The target is an isochorismatase-like domain-containing protein from Peptoniphilaceae: MDISKSALILIDLQNGVTAVELNPHKAIQIIEKANHLINKFREENGFIVFVRTAFIDNKDILPADKKLRSLSDVKESFDQIDNRLSIRQNDYIVTKRGFSAFFGTDLDLELRRHGIENLVFAGVSTHIGIDTSAKDGYQLNYNIYFIEDAISAPKEKQHEFIVKEIFPLYGKVIKTEDLILD

The starting design is a 67-residue minibinder: DDDDELEAEEDAELTEAFDKASYLQSLYYFTGNQDPEDKAYIDELFDRVDELLDRREARRAARAARQ

Modelled complex:
């Protein structure tokens, strides 16, 4: 994989999400591995994308069969990128208002402008933001890579099912060391 | 055969149940929801998902034993 033609896509490593218990990989482990990946991409002139989810209002909430209580007491810092990540002032940040980092954003435009061919996913959650964003990238003809030891979910079975059964159908599942030691 | 048809039906149910449960779980977290009744409902949906995953694993074990 040519890192100079690759984008590291860091999904939802933001305060509200990294405060949730994650399995099998814990938030601090994911942040540590993400920082190693960030350093590798900076060294080899790869593109780094920080993705966060932030709803503007209730119109961003999709319909559901059961109406869950929608609370407005979300802490002000919820949608801020976790400050343990090695983010810089001019790094590219994508705000998504749904599951996919591509939906209603300029992500595809920016990836094209940087000559990107490969998308390397890390972050949260395996079965939602990662899977949905990666499927959009796949349909847009990007090569898809999942750093499985830098991806996690609220429940281990959510992660294991998607990594073992779904991700291999359209991408390559690798570990942080496979990319760092390359 | 009947085993193939049952497997296809349960795999379809698994996919639908997983997607529904996952969507509601995502909504729960991203809206800052802390209602224990909503959490219990989502956990119940994942209990069904877990049951379907266990049935799928049991079918695979039974097939392997016949070979």
């Amino acid at each position: 994989m040519d890192i100079s033609k690759s984008a590291l896509i860091l999904i939802d490593l933001q305060n509200g999400v990294t405060a949730v218990e994650l399995n099998p990989h814990k938030a601090i482990q994911i942040i540590e591995k993400a920082n190693h990946l960030i350093n590798k991409f900076r060294e080899e002139n790869g593109f780094i994308v920080f993705v966060r989810t932030a709803f503007i209002d209730n119109k961003d909430i999709l319909p559901a069969d059961k109406k869950l209580r929608s609370l407005s007491d979300v802490k002000e810092s919820f949608d801020q990128i976790d400050n343990r990540l090695s983010i810089r002032q001019n790094d590219y940040i994508v705000t998504k208002r749904g599951f996919s980092a591509f939906f209603g954003t300029d992500l595809d435009l920016e990836l094209r402008r940087h000559g990107i061919e490969n998308l390397v996913f890390a972050g949260v959650s395996t079965h939602i933001g990662i899977d949905t964003s990666a499927k959009d990238g796949y349909q847009l003809n990007y090569n898809i890579y999942f750093i499985e030891d830098a991806i996690s979910a609220p429940k281990e079975k959510q992660h294991e099912f998607i990594v073992k059964e779904i991700f291999p159908l359209y991408g390559k599942v690798i570990k942080t060391e496979d990319l760092i030691l390359d | 055969d009947d085993d193939d048809e049952l497997e296809a039906e349960e795999d379809a149910e698994l996919t639908e149940a997983f997607d529904k449960a996952s969507y509601l779980q995502s909504l729960y977290y991203f809206t800052g929801n802390q209602d224990p009744e909503d959490k219990a409902y989502i956990d119940e949906l994942f209990d069904r998902v877990d049951e379907l995953l266990d049935r799928r694993e049991a079918r695979r074990a039974a097939r392997a034993a016949r070979q």

The site on the target includes a long loop running through I61, D65, L68 and F78, the nearby F55, F99 and H127, and a helix bearing Q158, F161 and E165. The binder has two helices joined by a loop, and its starting pose on the target is uncertain. All structures and binding effects here are model predictions, not experimental findings.

## Step 1: positions 32 and 50

The first substitutions are G to Y at position 32, in the binder's loop, and D to R at position 50, in its second helix. Neither old residue has reliable contacts. The variant scores below the start, and its equally uncertain pose offers no explanation.

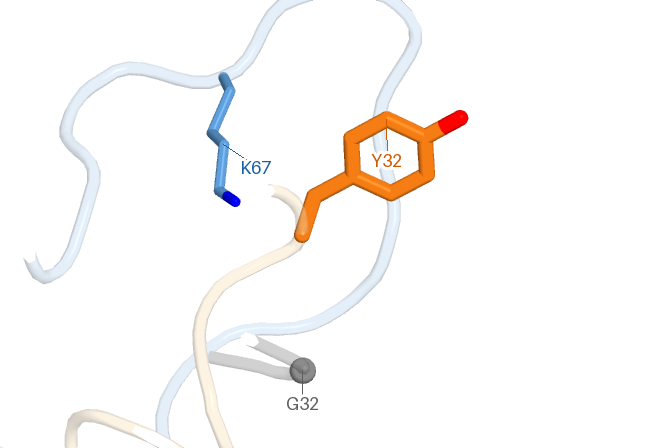
G to Y at position 32 near the target's K67, with the old binder overlaid on the new pose; the old residue is gray, the new one orange and the target's residues blue. Only one of the repeated predictions is pictured each time, with dashes for its possible hydrogen bonds; only those that persist from model to model count as bonds in the text.

## Step 2: positions 29 and 50

Next come Y to H at position 29, in the first helix, and D to Q at position 50, both without known partners. This pair is inferior to the start by the score. The model still cannot place the binder reliably.

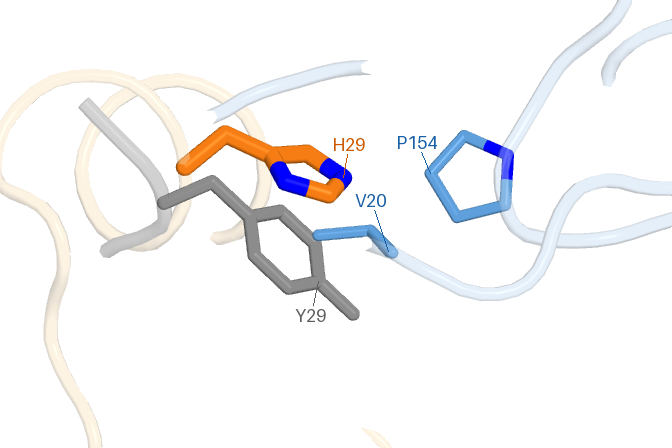
Y to H at position 29, with the target's V20 and P154.

## Step 3: positions 22 and 32

S to H at position 22, in the first helix, accompanies G to D at position 32. Again there are no trustworthy contacts to compare. The modelled interaction gets weaker and the pose stays unresolved, so the start remains the current lead.

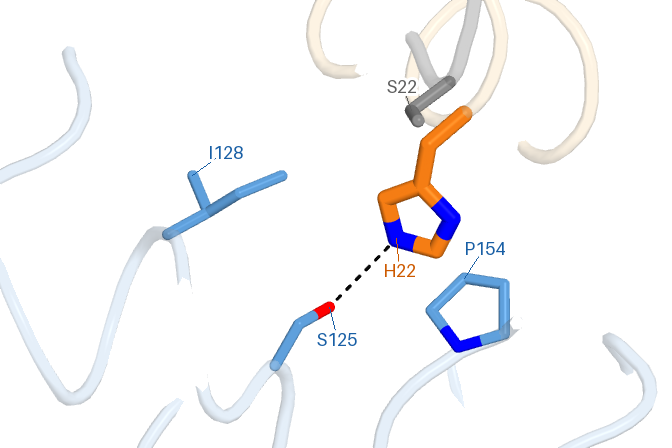
S to H at position 22 near the target's S125, I128 and P154, with the old binder overlaid on the new pose.

## Step 4: positions 20 and 30

The first helix takes K to R at position 20 and F to L at position 30, where neither old residue has an established partner. The variant scores above the start and becomes the current lead.

A well-defined pose now appears. R20 forms a salt bridge with the target's D65, and L30 rests against the target's T53 and F55. Arginine's broad charged group suits a carboxylate, and leucine may fit where a rigid ring did not, though either substitution could be responsible.

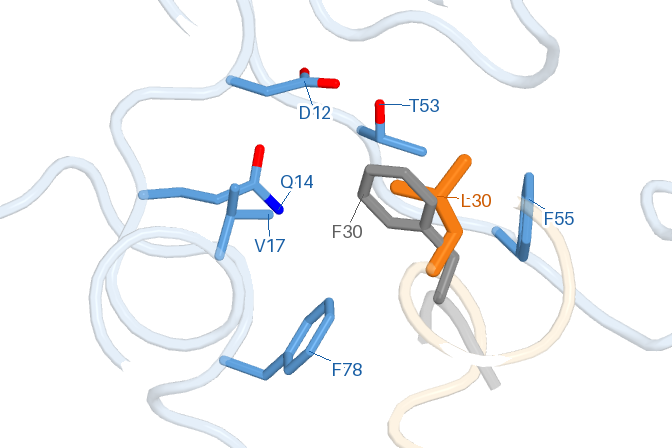
F to L at position 30, with target residues including T53, F55 and F78.

## Step 5: positions 25 and 43

This step makes Q to E at position 25 and D to Y at position 43. Q25 hydrogen-bonds to the target's H127 and Q158 and touches its P154, while D43 pairs with the target's K155.

The combination is predicted to weaken binding, and the pose becomes uncertain. Glutamate cannot donate hydrogen bonds as glutamine does, and tyrosine cannot form a salt bridge; either loss could matter.

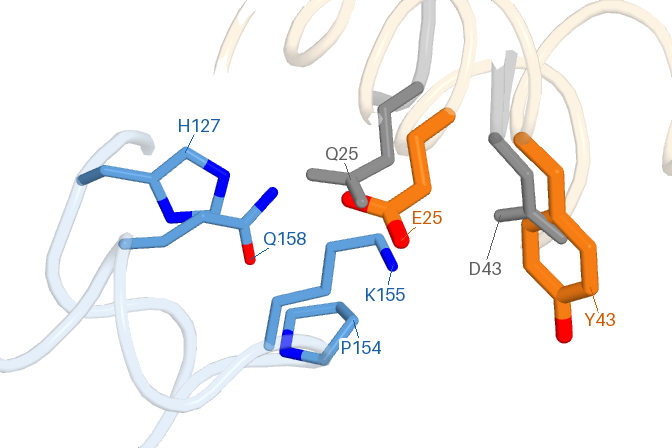
Q to E at position 25 and D to Y at position 43, with the target's H127, P154, K155 and Q158.

## Step 6: positions 22 and 38

S to M at position 22 is paired with D to P at position 38, in the second helix. S22 sits against the target's I128. D38 contacts the target's L68 and R69, hydrogen-bonding to the latter's backbone.

The result scores far below the current lead, with no dependable pose. Methionine may crowd a tight space, and proline would remove that hydrogen bond.

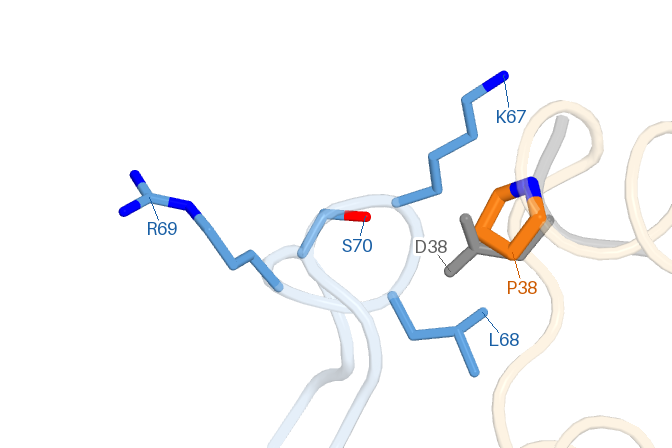
D to P at position 38, with the target's K67, L68, R69 and S70.

## Step 7: positions 27 and 32

L to I at position 27 joins another try of G to D at position 32. L27 lies against the target's I61 and L68, and G32 only grazes the target's V74 and F78.

The modelled interaction gets stronger, and both substitutions are kept. I27 holds the same partners, while D32 makes fuller contact with V74 and F78. The binder's L24 also reaches the target's L68, although its Y23 loses the target's P63. Closer loop contact may explain the gain. D32 also appeared in step 3's lower-scoring variant, so its value may depend on the surrounding sequence.

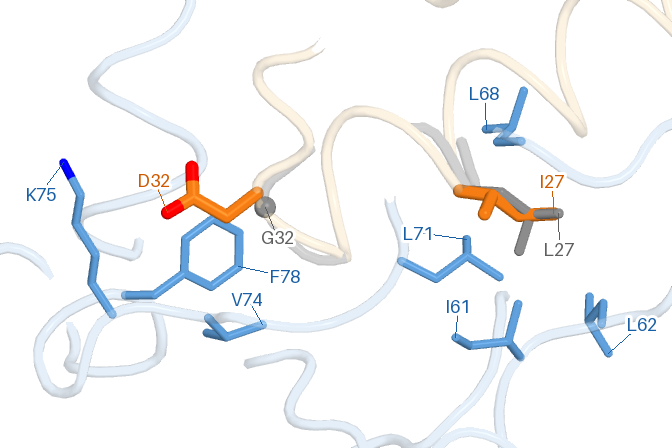
L to I at position 27 and G to D at position 32, with target residues including I61, L68, V74 and F78.

## Step 8: positions 25 and 27

Here the substitutions are Q to K at position 25 and I to T at position 27. Q25 still bonds to the target's H127 and Q158, and I27 covers the target's I61 and L68.

By the score this variant is far inferior, and its placement is unreliable. Both charged replacements for Q25 have now accompanied a decline, suggesting a preference for the neutral amide. Threonine's hydroxyl may also suit its hydrophobic neighbours poorly.

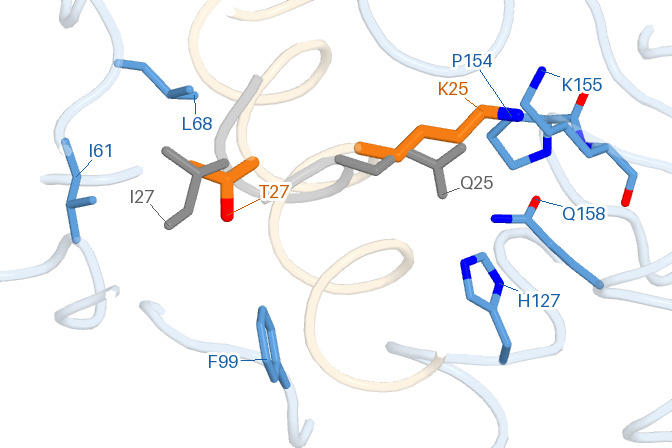
Q to K at position 25 and I to T at position 27, overlaid on the earlier pose, with target residues including I61, L68, H127 and Q158.

## Step 9: positions 24 and 31

The first helix receives L to Y at position 24 and T to I at position 31. L24 touches the target's L68, and T31 meets the target's F55 and I61.

Predicted binding weakens sharply, and the pose is no longer clear. Both replacements are larger, so crowding is a plausible cause.

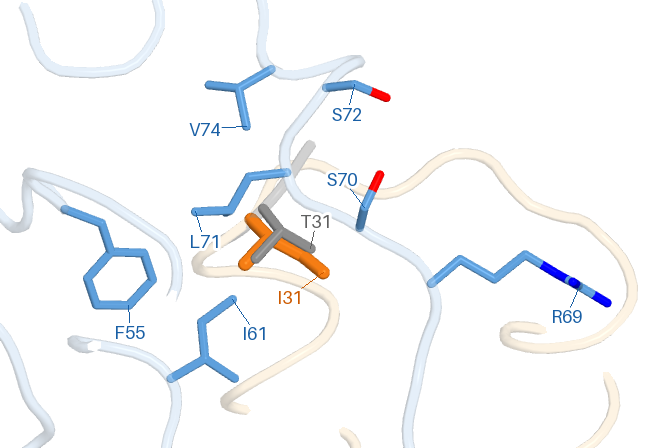
T to I at position 31, with target residues including F55, I61 and V74.

## Step 10: positions 14 and 26

L to N at position 14 comes with S to D at position 26. L14 leans on the target's F161, and S26 faces the target's F99 and I128.

The variant scores well below the current lead and has no reliable pose. Each substitution puts a more polar group against hydrophobic surface, where shedding water is probably costly.

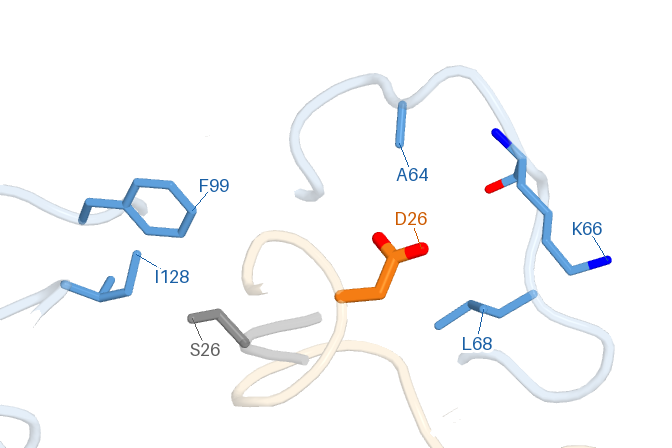
S to D at position 26, overlaid on the earlier pose, with target residues including F99 and I128.

## Step 11: positions 26 and 46

Now S to G at position 26 is combined with F to W at position 46. S26 contacts the target's F99 and I128, while F46, in the second helix, contacts the target's K155 and Q158.

The modelled interaction gets much stronger, making this the current lead. G26 only brushes its neighbours, and W46 lies against the target's H127 and Q158. The binder's L30 gains the target's F99, its D32 bonds to the backbone of the target's K75, and its R60 pairs with the target's E165. Some contacts from the binder's F18, S22 and Q25 disappear. Glycine may let the helix settle differently while tryptophan supplies a broader surface, but their effects cannot be separated.

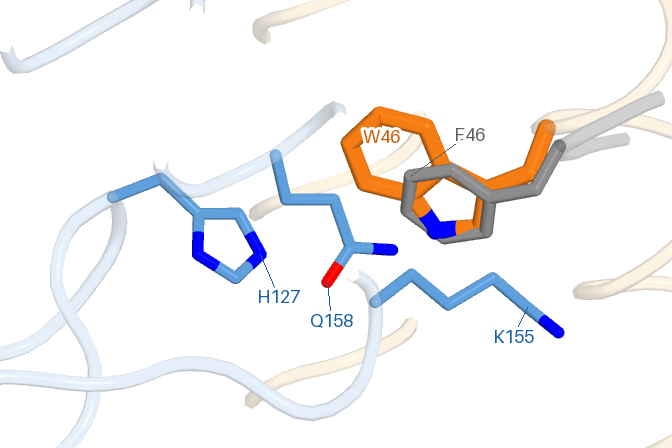
F to W at position 46, with the target's H127, K155 and Q158.

## Step 12: positions 20 and 60

R to I at position 20 and R to K at position 60 alter residues that form salt bridges with the target's D65 and E165, respectively.

The pair is predicted to weaken binding. K60 keeps its salt bridge, but I20 finds no lasting partner, and the binder's Y23 loses the target's A64. New contacts from the binder's F18 and L53 evidently do not compensate. Losing the charge at position 20 is the likelier cause, though it is not tested alone.

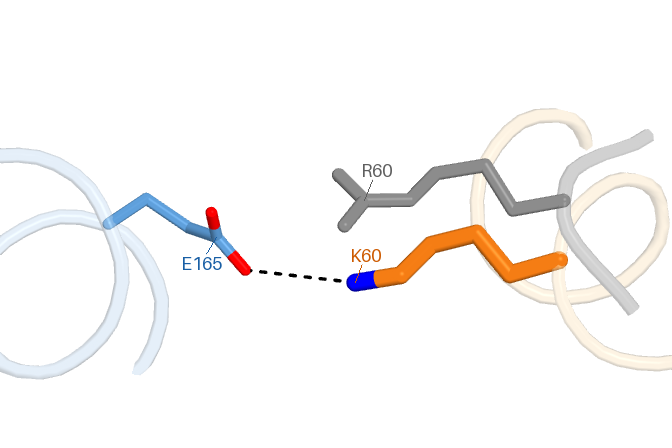
R to K at position 60, with the target's E165.

## Step 13: positions 11 and 29

The first helix takes D to F at position 11 and Y to I at position 29. D11 has no consistent target contact, and Y29 rests on the target's V20 and P154.

This design is superior by the score and becomes the current lead. F11 meets the target's F161, while I29 only skims the target's V20, F78 and P154. The binder's F18 and L53 reach the target's Q158 and K157, respectively, and the backbone of its D32 bonds to the target's S72. The added aromatic contact plausibly helps, as might a smaller residue at position 29.

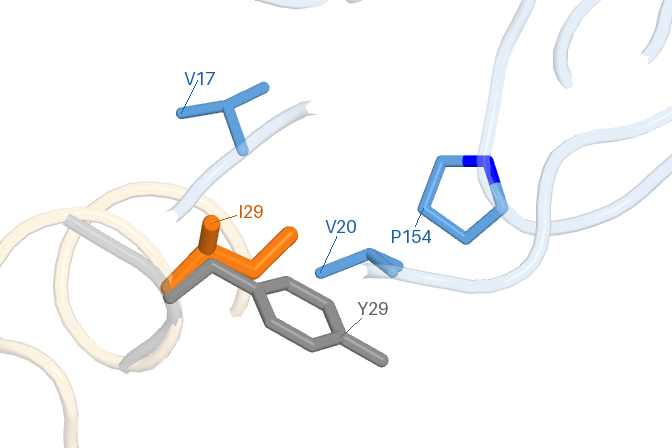
Y to I at position 29, with the target's V17, V20 and P154.

## Step 14: positions 27 and 30

I to L at position 27 restores the starting residue, alongside L to A at position 30. I27 touches the target's L68, and L30 spans the target's T53, F55 and F99.

The variant scores about level with the current lead, which stays in place. A30 retains only F55, but L27 now reaches F99, perhaps making up for the smaller side chain.

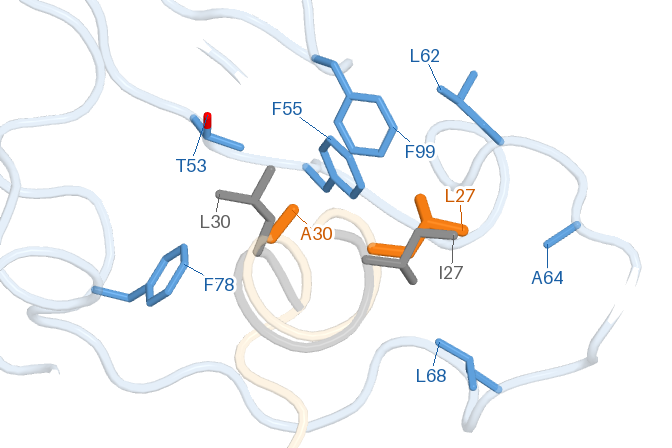
L to A at position 30 and I to L at position 27, with target residues including T53, F55, L68 and F99.

## Step 15: positions 29 and 30

I to T at position 29 is tried with L to I at position 30. I29 lightly contacts the target's V20, F78 and P154, while L30 covers the target's T53, F55 and F99.

The modelled interaction gets much weaker. I30 keeps the same partners, and T29 just skims F78. The binder's Y23 loses the target's L62, and its D32 loses the target's V74 and K75. Threonine's polarity or isoleucine's branching near the backbone may shift the helix, although the local contacts explain little of so large a drop.

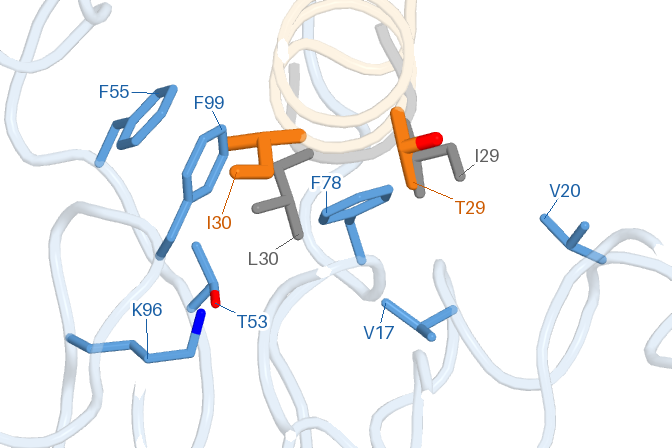
L to I at position 30 and I to T at position 29, with target residues including V20, F55, F78 and F99.

## Step 16: positions 26 and 33

G to D at position 26 accompanies N to G at position 33, in the loop. G26 sits lightly against the target's F99 and I128, and N33 grazes the target's L68 and S72.

This pair scores far below the current lead. G33 has no steady partner. D26 bonds to the target's S125 and contacts its I128, and the binder's D19 and S22 gain contacts. However, the binder's Q25, L30 and D32 lose links to the target's H127, F99 and S72, respectively. Together with step 10, this suggests that aspartate is too large or too charged for position 26.

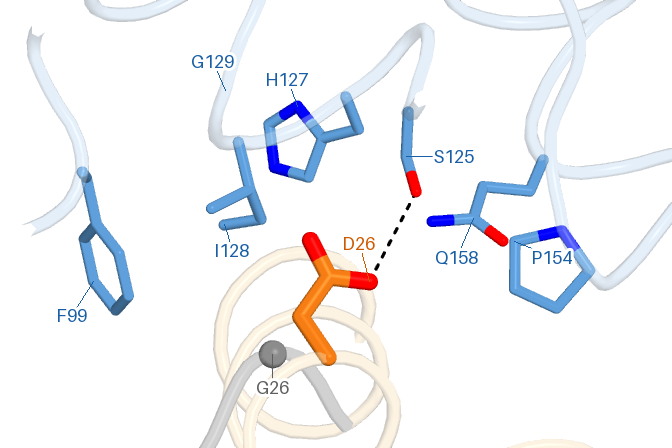
G to D at position 26, with target residues including F99, S125, H127 and I128.

## What the target wants

The best design overall comes from step 13. It scores far above the start and has a confidently predicted interface: DDDDELEAEEFAELTEAFDRASYLQGIYILTDNQDPEDKAYIDELWDRVDELLDRREARRAARAARQ

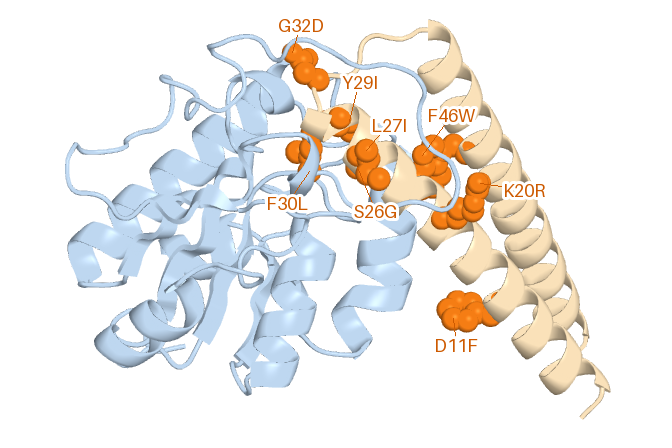
The final complex, with the target pale blue, the binder pale orange and side chains that differ from the start as orange spheres.

The predictions favor a largely hydrophobic first helix. The binder's F11, L14 and F18 gather around the target's F161, while Y23 lies along the target's L62 to A64 and F99. The binder's I27 meets the target's L68, and L30 and T31 cover the target's F55. On the second helix, a broad aromatic residue, W46, suits the target's H127 and Q158.

Polar contacts complete the modelled interface. The binder's neutral Q25 bonds to the target's H127, and its D32 and D38 bond to the backbone of the target's long loop. Salt bridges join the binder's R20, E37, D54 and R56 to the target's D65, R69, K157 and E165, respectively.

The predictions also favor glycine at binder position 26 and a moderately sized hydrophobic residue at 29. They argue against charge at 25 or 26, losing the positive charge at 20, extra bulk at 22, 24 or 31, polar residues at 14, 27 or 29, isoleucine at 30 and proline at 38. Because every substitution was tested in a pair, these individual preferences remain inferences.